# Substitutions in an antibody Fv against a Vibrio transporter-associated domain

The target is a transporter-associated domain-containing protein from Vibrio, possibly a single domain of it: MRVDIAGRLLGDFFLEAKVAIADIGLYYGLDISDYPENMTLEMLVYQQVGDQPEQGDSFYWQGLTWVVARVRDWRVQLVGLKLPMN

The starting Fv, with each chain numbered sequentially: VH: EVQLVQSGAEVKKPGASVKVSCKASGYSFRRSEAHWVRQAPGQGLEWIGGILPGFSLTKYRQKFQGRVTMTADTSTSTVYMELSSLRSEDTAVYYCARELVIKKRHGGVKFFDVWGQGTLVTVSS VL: DVQVTQSPSSLSASVGDRVTITCRSSQSLIDEAGIQMLSWYLHKPGKAPQLLIYEASTRASGVPDRFSGSGSGTDFTLTISSLQPEDFATYYCMQTLKKPYTFGQGTKVEIK

This is the structural model for those sequences.
């Protein structure tokens, strides 16, 4: 898989928005105890930045920066994760 | 046009339950939080809790935890708030409100832009 | 929990007066992205609350120019530059930085 410079600006890691945040919580040290097991990254994006996100929109959540990496057909499809820098 | 239309006034006895509905139209129901706020006579506005309808994600003010349940029916774009073990102190006008999130460079600003007309709940013997 | 406190609890003023209402938060309402999570509402008996100001100073659509918001961090002000008869109401600030969301206790504005 090829990652260009624009892709790196949108995240260090990329996740399909359809994944449940519960399924990735252990990997990224997330506290998902207050979230339903089936809640997706897509819905988290809408909760954090509203229902009309665009590529490049971002938010802080649980000490990490999350970036809308791809939107298609009015749905978030890909989310970038940027890890904090020292 | 964004609208929230609530169910009608209720009269209940102490110890009963009440379920208030709030029908939404004109926006993406599943993607926007709905919130409930009440005002008892002579008191200010008090936040009760909120729900994200698409996944029934709820958060309640601690004083209502265990007595309040918020639900949503996405097929009818309706949110509900049920309050149980009613007491006279629960006499209030109950409002639903939509939380709008306006995106910024990072994150989004959150506020209640549209409110329902209110539902008077009276608890008396 | 984040507490917000309004001052004064009530006031009386004449049409044309400048009215100032303050809201003080127990902690900064600026989030990690620099966004101020403070909004102002107008509430009249028998009617739904109405949004006036969001993000501390941004006027909501359709709200007259005489309403303005200012302040940052923990101290916020709603100003009505020239009070009108229809401005008789109770005004509330609300923080949305953290749940539980909290309102100030309200400021009742009475027109002489």
């Amino acid at each position: 898989m090829r990652v260009d410079i624009a892709g790196r600006l949108l995240g260090d890691f990329f996740l399909e928005a359809k994944v449940a945040i519960a399924d990735i919580g252990l990997y990224y040290g997330l506290d998902i105890s207050d979230y339903p097991e089936n809640m997706t990254l897509e819905m988290l994006v809408y909760q954090q930045v509203g229902d009309q996100p665009e590529q490049g929109d971002s938010f802080y959540w649980q000490g990490l920066t999350w970036v809308v990496a791809r939107v298609r057909d009015w749905r978030v499809q890909l989310v970038g994760l940027k890890l904090p820098m020292n | 046009e964004v609208q929230l239309v609530q169910s009608g006034a209720e009269v209940k006895k102490p110890g009963a339950s009440v379920k208030v509905s709030c029908k939404a139209s004109g926006y993406s129901f599943r993607r926007s939080e709905a919130h409930w706020v009440r005002q008892a006579p002579g008191q200010g506005l008090e936040w009760i809790g909120g729900i994200l309808p698409g996944f029934s994600l709820t958060k309640y003010r601690q004083k209502f935890q265990g007595r309040v349940t918020m639900t949503a029916d996405t097929s009818t774009s309706t949110v509900y708030m049920e309050l149980s073990s009613l007491r006279s102190e629960d006499t209030a006008v109950y409002y639903c409100a939509r939380e709008l999130v306006i995106k910024k460079r990072h994150g989004g600003v959150k506020f209640f832009d549209v409110w329902g007309q209110g539902t008077l709940v009276t608890v008396s013997s | 929990d984040v507490q917000v406190t309004q001052s004064p609890s009530s006031l009386s003023a004449s049409v044309g007066d400048r009215v100032t209402i303050t809201c003080r938060s127990s902690q900064s309402l600026i989030d990690e992205a620099g966004i101020q999570m403070l909004s102002w509402y107008l509430h009249k008996p028998g009617k739904a609350p109405q949004l006036l100001i969001y993000e501390a100073s941004t006027r909501a659509s359709g709200v007259p120019d005489r309403f303005s918001g200012s302040g940052s961090g923990t101290d916020f002000t709603l100003t009505i530059s020239s009070l009108q008869p229809e401005d008789f109401a109770t005004y509330y600030c609300m923080q949305t930085l953290k749940k539980p969301y909290t309102f100030g206790q309200g400021t009742k504005v009475e027109i002489k």

All the structures and binding effects described here come from computation, not from experiment.

## Step 1: VH Ser28Asn and His106Tyr

VH Ser28, in CDR-H1, rests against target Asp51, while VH His106, in CDR-H3, touches and hydrogen-bonds to target Ser58. The double substitution ranks higher and becomes the parent sequence.

Asn28 only grazes Asp51. Tyr106 gives up the hydrogen bond but spans target Ser58 and Tyr60, and VH Lys103 gains a hydrogen bond to the backbone of target Gln52. The added packing is a plausible cause, though neither substitution is tested alone.

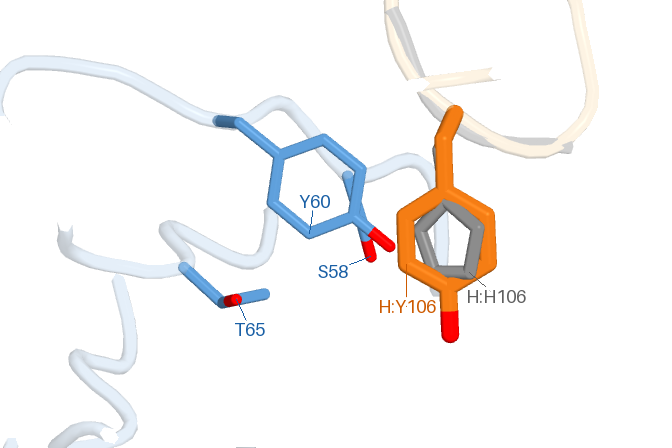
VH His106Tyr, with the old side chain in gray, the new one in orange, and target Ser58, Tyr60 and Thr65 in blue. Each close-up shows one of several predicted models, with close polar atoms joined by dashes; some don't hold up in repeat predictions, and the text doesn't count them.

## Step 2: VH Arg105Ser and Gly108Ser

In CDR-H3, Arg105 brushes target Ser58, and Gly108 pairs its backbone with that of target Gln48. Together these substitutions are expected to hurt badly, so both are dropped.

Ser105 makes no lasting contact, while Ser108 still bonds to the Gln48 backbone. VH Tyr106 and Lys110 gain contacts, and VL Ala33 leaves target Tyr60. These shifts do not explain so large a loss; the loop may need the glycine's flexibility or the arginine's charge.

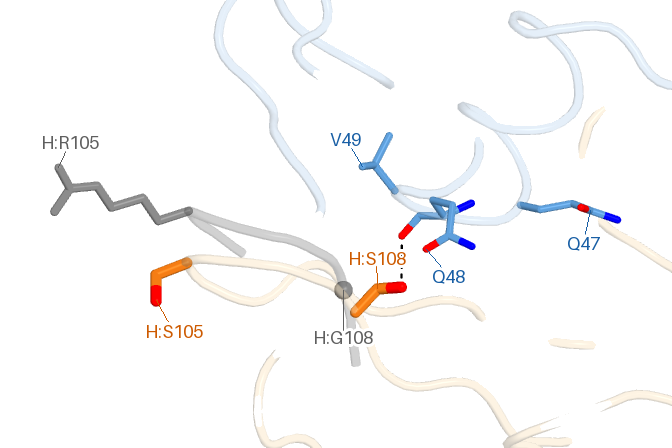
VH Gly108Ser and Arg105Ser, with target Gln47, Gln48 and Val49.

## Step 3: VH Lys110Gln

Lys110, also in CDR-H3, makes only glancing contact with target Gln47. The variant ranks far lower and is discarded.

The complex can no longer be modelled reliably. The original contact hardly accounts for this, so the lysine may contribute through its charge or by supporting the loop.

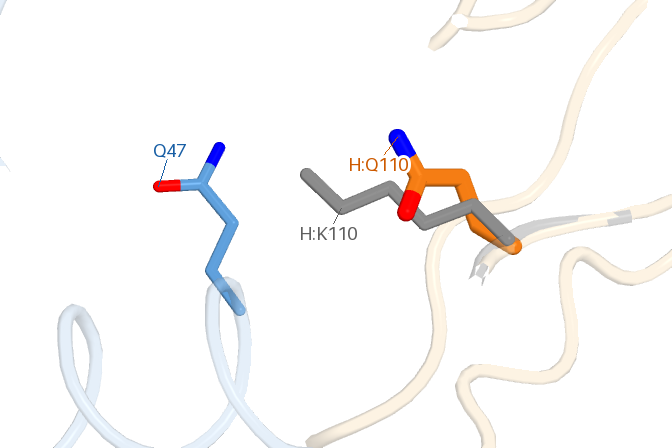
VH Lys110Gln, laid onto the earlier design's pose, beside target Gln47.

## Step 4: VH Phe55Tyr

Phe55, in CDR-H2, lies across target Asn38, Met39 and Met43. With tyrosine, the modelled interaction is essentially unchanged, and the parent sequence stays.

The ring keeps its neighbours and adds a hydrogen bond to target Thr40. That bond probably just repays the cost of taking the hydroxyl away from water.

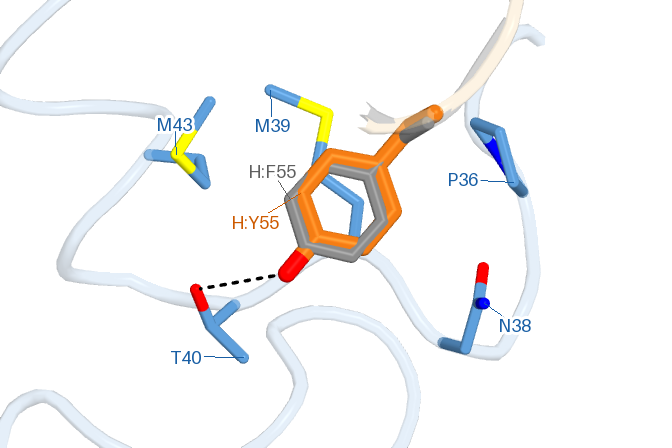
VH Phe55Tyr, with target Pro36, Asn38, Met39, Thr40 and Met43.

## Step 5: VH Arg30Leu

Arg30, in CDR-H1, scarcely reaches target Met43. Leucine ranks about level and is not adopted.

Its contact is equally faint, while VH Leu52 shifts from target Met43 to Met39. Position 30 seems too peripheral for a hydrophobic side chain to gain anything.

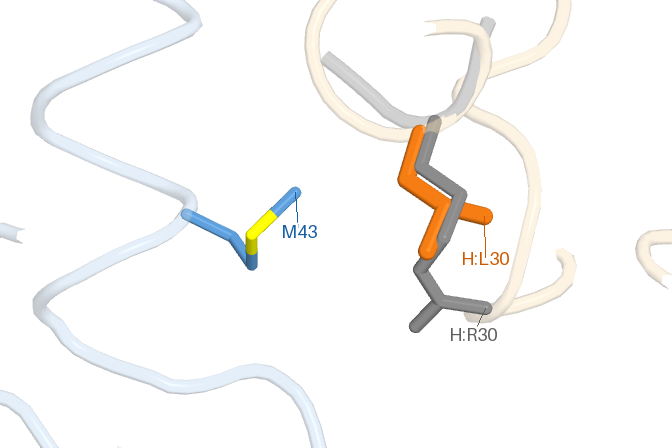
VH Arg30Leu beside target Met43.

## Step 6: VH Arg30Tyr and Val101Ser

Arg30, at the edge of target Met43, now changes along with CDR-H3 Val101, which sits on target Val49 and Gly50. The pair is predicted to destabilize the complex severely and is rejected.

No dependable binding geometry emerges. Losing nonpolar packing at 101 is a reasonable suspect, but a contribution from Tyr30 cannot be excluded.

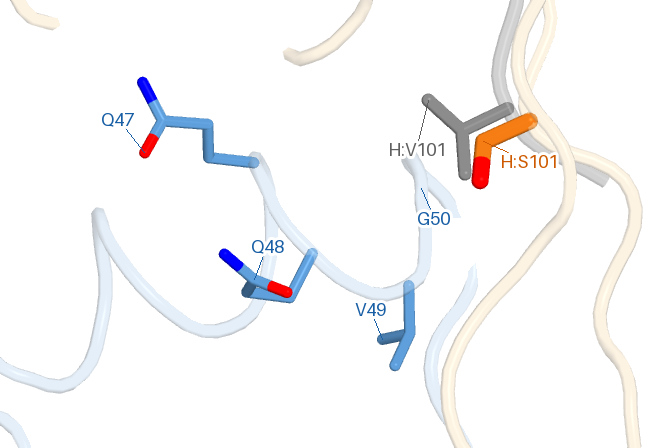
VH Val101Ser, with target Gln47, Gln48, Val49 and Gly50.

## Step 7: VH Lys103Thr

Lys103, in CDR-H3, forms salt bridges with target Glu54 and Asp57, lies against Val49 and bonds to the Gln52 backbone. Threonine is far inferior by the score, so lysine stays.

The Fv's placement becomes uncertain. A short, neutral side chain cannot form those salt bridges, which suggests that this acidic patch is an anchor.

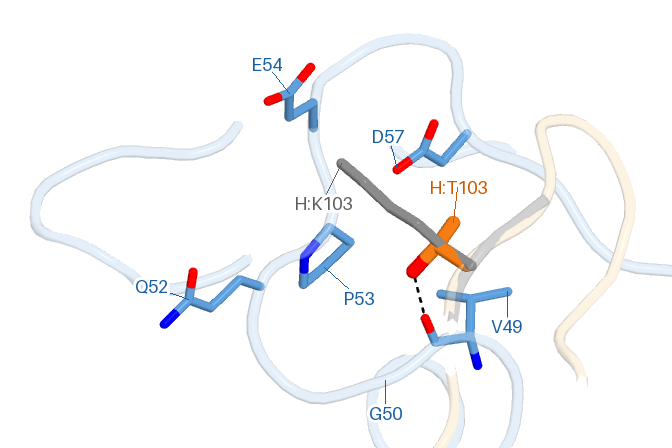
VH Lys103Thr, with target Val49, Gln52, Glu54 and Asp57.

## Step 8: VH Val101Tyr

Here the valine over target Val49 and Gly50 changes alone, to an aromatic residue. The modelled interaction gets much weaker, and the parent sequence is retained.

There is no trustworthy pose to inspect. The ring is probably too bulky for a position so close to the target backbone.

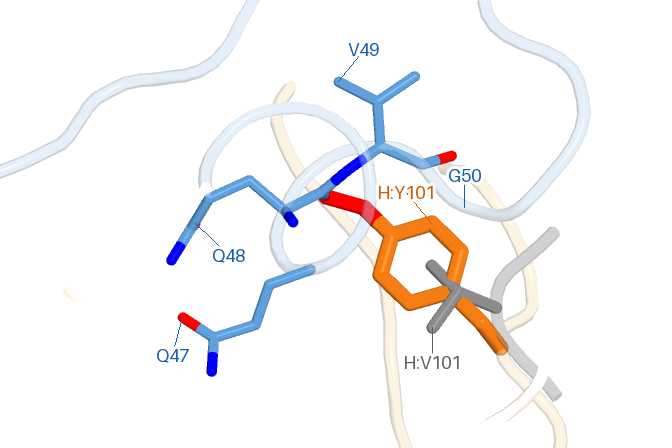
VH Val101Tyr, with target Gln47 through Gly50.

## Step 9: VH Val101Ile

The same valine, still on target Val49 and Gly50, grows by a single carbon. This is predicted to stabilize the complex, and Ile101 enters the parent sequence.

Isoleucine keeps those contacts and reaches target Gln47. Elsewhere, VH Ser32 bonds to target Asp51, VH Arg31 meets target Trp74, and VH Leu57 meets target Met43. Considering the serine and tyrosine variants too, the site appears to prefer a snug aliphatic side chain.

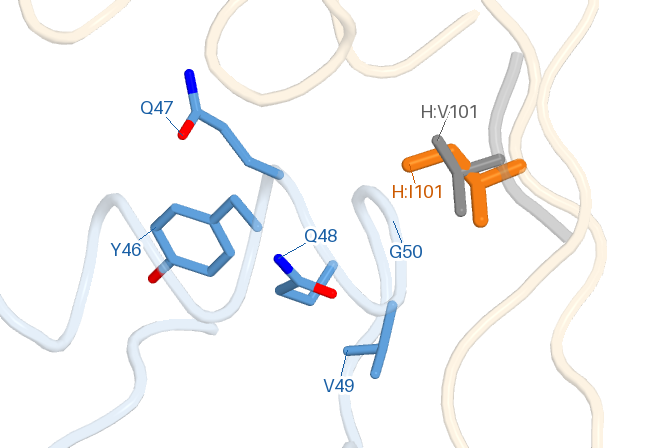
VH Val101Ile, with target Tyr46 through Gly50.

## Step 10: VH Ser32Met and Leu52Ile

Ser32, in CDR-H1, hydrogen-bonds to target Asp51, and Leu52, in CDR-H2, leans on target Met43. The combination ranks lower and is set aside.

Met32 touches Asp51 without the hydrogen bond, and Ile52 contacts target Gln47 instead of Met43. VH Arg31 trades packing against target Trp74 for a bond to Tyr46. Depriving a carboxylate of its polar partner could be costly, but so could the altered branching at 52.

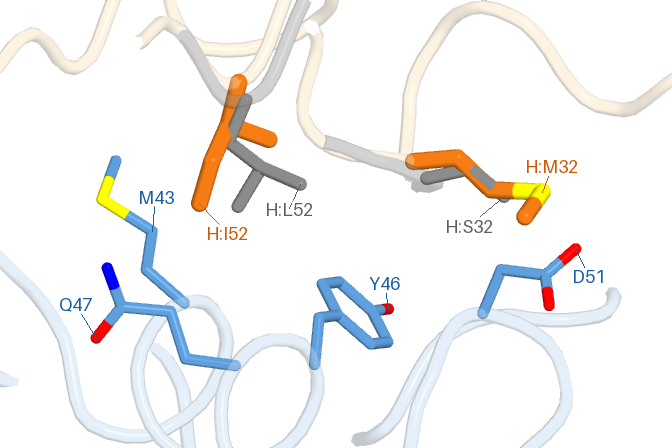
VH Leu52Ile and Ser32Met, with target Met43, Tyr46, Gln47 and Asp51.

## Step 11: VH Glu33Tyr and Gly107Tyr

Glu33, in CDR-H1, hydrogen-bonds to target Gln47, and Gly107, in CDR-H3, pairs backbone to backbone with target Ser58. The two tyrosines are expected to hurt greatly, and neither is kept.

The prediction settles on no convincing arrangement. Either ring could crowd out a close polar contact, and their effects cannot be separated.

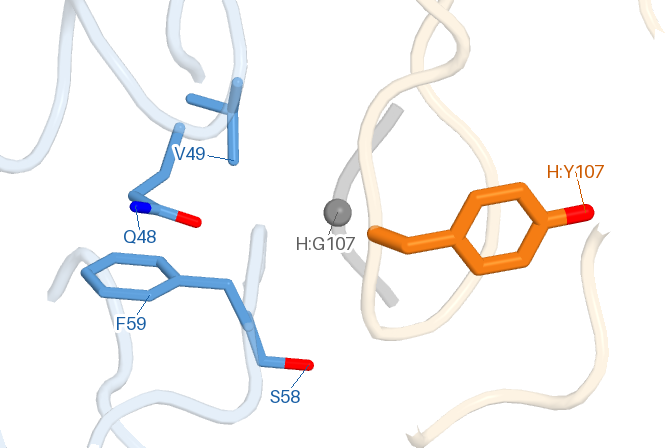
VH Gly107Tyr, with target Gln48, Val49, Ser58 and Phe59.

## Step 12: VH Arg31His

Arg31, in CDR-H1, nestles among target Tyr46, Asp51, Trp74 and Arg75, bonding to the Trp74 backbone. Histidine is superior by the score and is carried forward.

It preserves that bond and the packing against Tyr46, Asp51 and Arg75, while VH Asn28 gains a bond to the Asp51 backbone. A mostly neutral ring likely fills the site without repelling Arg75.

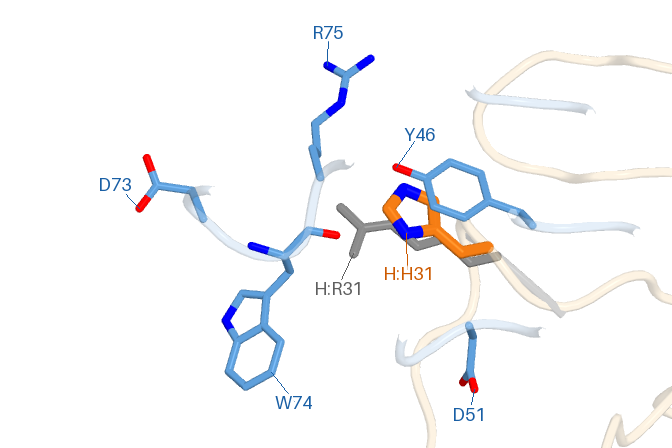
VH Arg31His, with target Tyr46, Asp51, Asp73, Trp74 and Arg75.

## Step 13: VH Tyr106Phe

Tyr106 now covers target Ser58, Tyr60 and Thr65. Removing its hydroxyl is expected to make little difference, and the parent sequence keeps tyrosine.

Phenylalanine touches the same residues, so the hydroxyl appears dispensable.

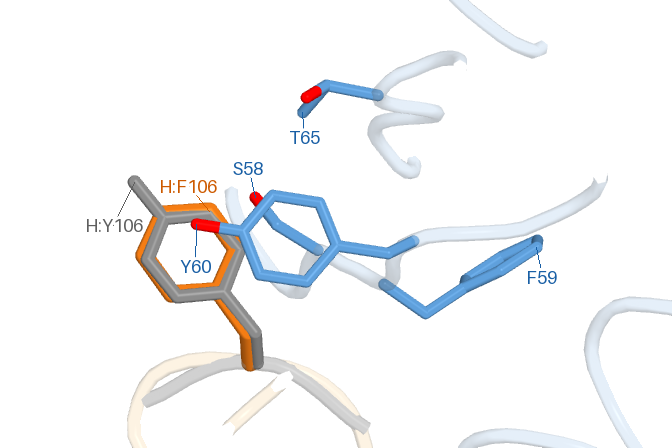
VH Tyr106Phe, with target Ser58, Phe59, Tyr60 and Thr65.

## Step 14: VL Ala33Thr

Ala33, in CDR-L1, abuts target Tyr60. The modelled interaction gets weaker with threonine, so alanine remains.

Thr33 still meets Tyr60, and the contacts offer no explanation. A larger, more polar side chain may fit less comfortably against the ring.

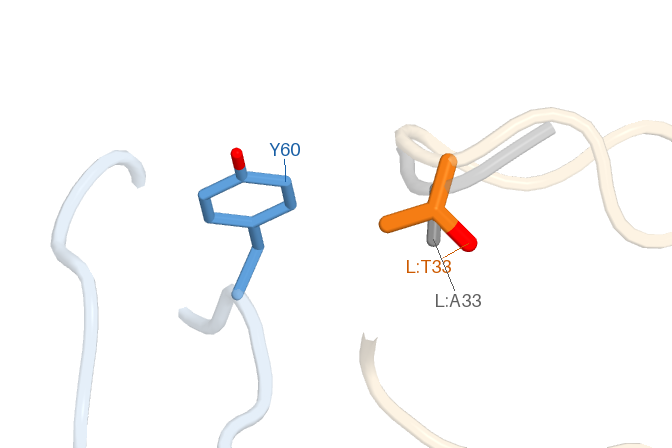
VL Ala33Thr beside target Tyr60.

## Step 15: VH Tyr106Val

The ring over target Ser58, Tyr60 and Thr65 gives way to a small branched side chain. The variant ranks alongside the parent sequence and does not replace it.

Val106 contacts target Phe59 and Tyr60, while the bonds from VH Asn28 and Gly108 to the target backbone disappear. Tyrosine, phenylalanine and valine all reach Tyr60, so that contact may matter more than aromaticity.

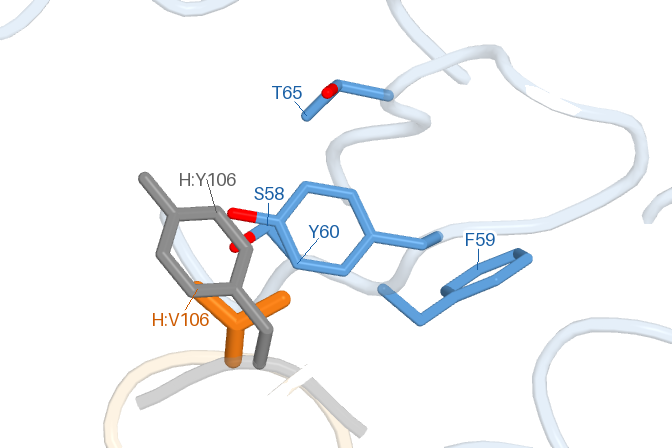
VH Tyr106Val, with target Ser58, Phe59, Tyr60 and Thr65.

## Step 16: VH His31Trp and VL Glu32Thr

VH His31 touches target Tyr46, Asp51 and Arg75 and bonds to the Trp74 backbone; VL Glu32, in CDR-L1, rests on target Tyr60. The pair is comparable by the score and is not taken up.

Trp31 retains the packing without the bond, and Thr32 stays on Tyr60. VH Leu52 loses target Met43 and Tyr46, and VH Ile101 loses target Gln48. Another neutral ring seems tolerable at VH 31, although the two substitutions could offset each other.

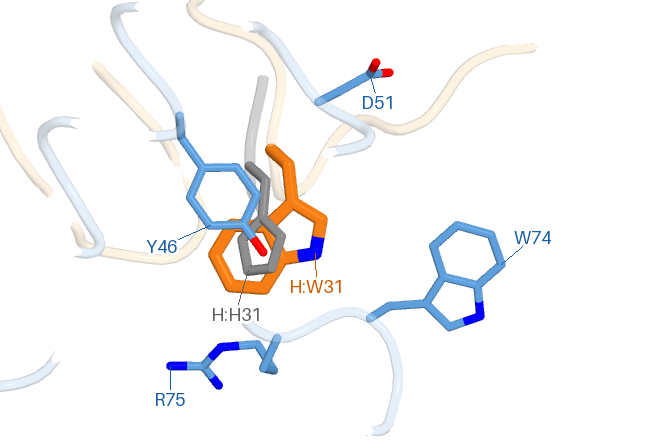
VH His31Trp, with target Tyr46, Asp51, Trp74 and Arg75.

## The design with VH Ser28Asn, Arg31His, Val101Ile and His106Tyr

The best design is the parent sequence established in step 12. It ranks far higher than the starting Fv, and its interface is predicted with confidence.

Its sequence: VH: EVQLVQSGAEVKKPGASVKVSCKASGYNFRHSEAHWVRQAPGQGLEWIGGILPGFSLTKYRQKFQGRVTMTADTSTSTVYMELSSLRSEDTAVYYCARELIIKKRYGGVKFFDVWGQGTLVTVSS VL: DVQVTQSPSSLSASVGDRVTITCRSSQSLIDEAGIQMLSWYLHKPGKAPQLLIYEASTRASGVPDRFSGSGSGTDFTLTISSLQPEDFATYYCMQTLKKPYTFGQGTKVEIK

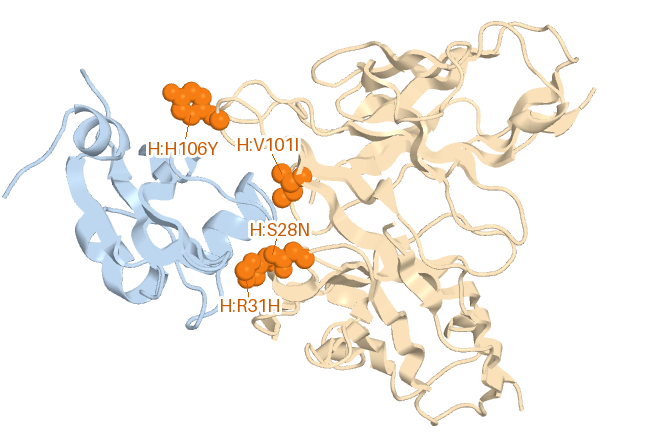
The whole final complex, with the target in pale blue, the Fv in pale orange, and side chains that differ from the start as orange spheres.

## What this target wants from a binder

The predictions favor an interface built around CDR-H3. VH 103 wants lysine to pair with target Glu54 and Asp57, and VH 101 wants a medium aliphatic side chain, with isoleucine the best tried, against target Gln47 through Gly50. VH 106 accepts aromatic or aliphatic packing against target Tyr60, where VL 33 does better as alanine than threonine.

In CDR-H1, they favor histidine over arginine at VH 31, next to target Arg75, with VH Asn28 and Ser32 supplying hydrogen bonds to target Asp51. In CDR-H2, Leu52, Phe55 and Leu57 provide nonpolar cover around target Met43, and an added hydroxyl at 55 brings no clear gain.

They argue against a bulky ring at VH 101 and against removing the charge of VH Lys103 or Lys110. On the weaker evidence of paired substitutions, they also favor keeping VH 101 nonpolar and preserving VH Ser32, Glu33, Leu52 and Arg105, along with VH Gly107 and Gly108, which pair directly with the target backbone.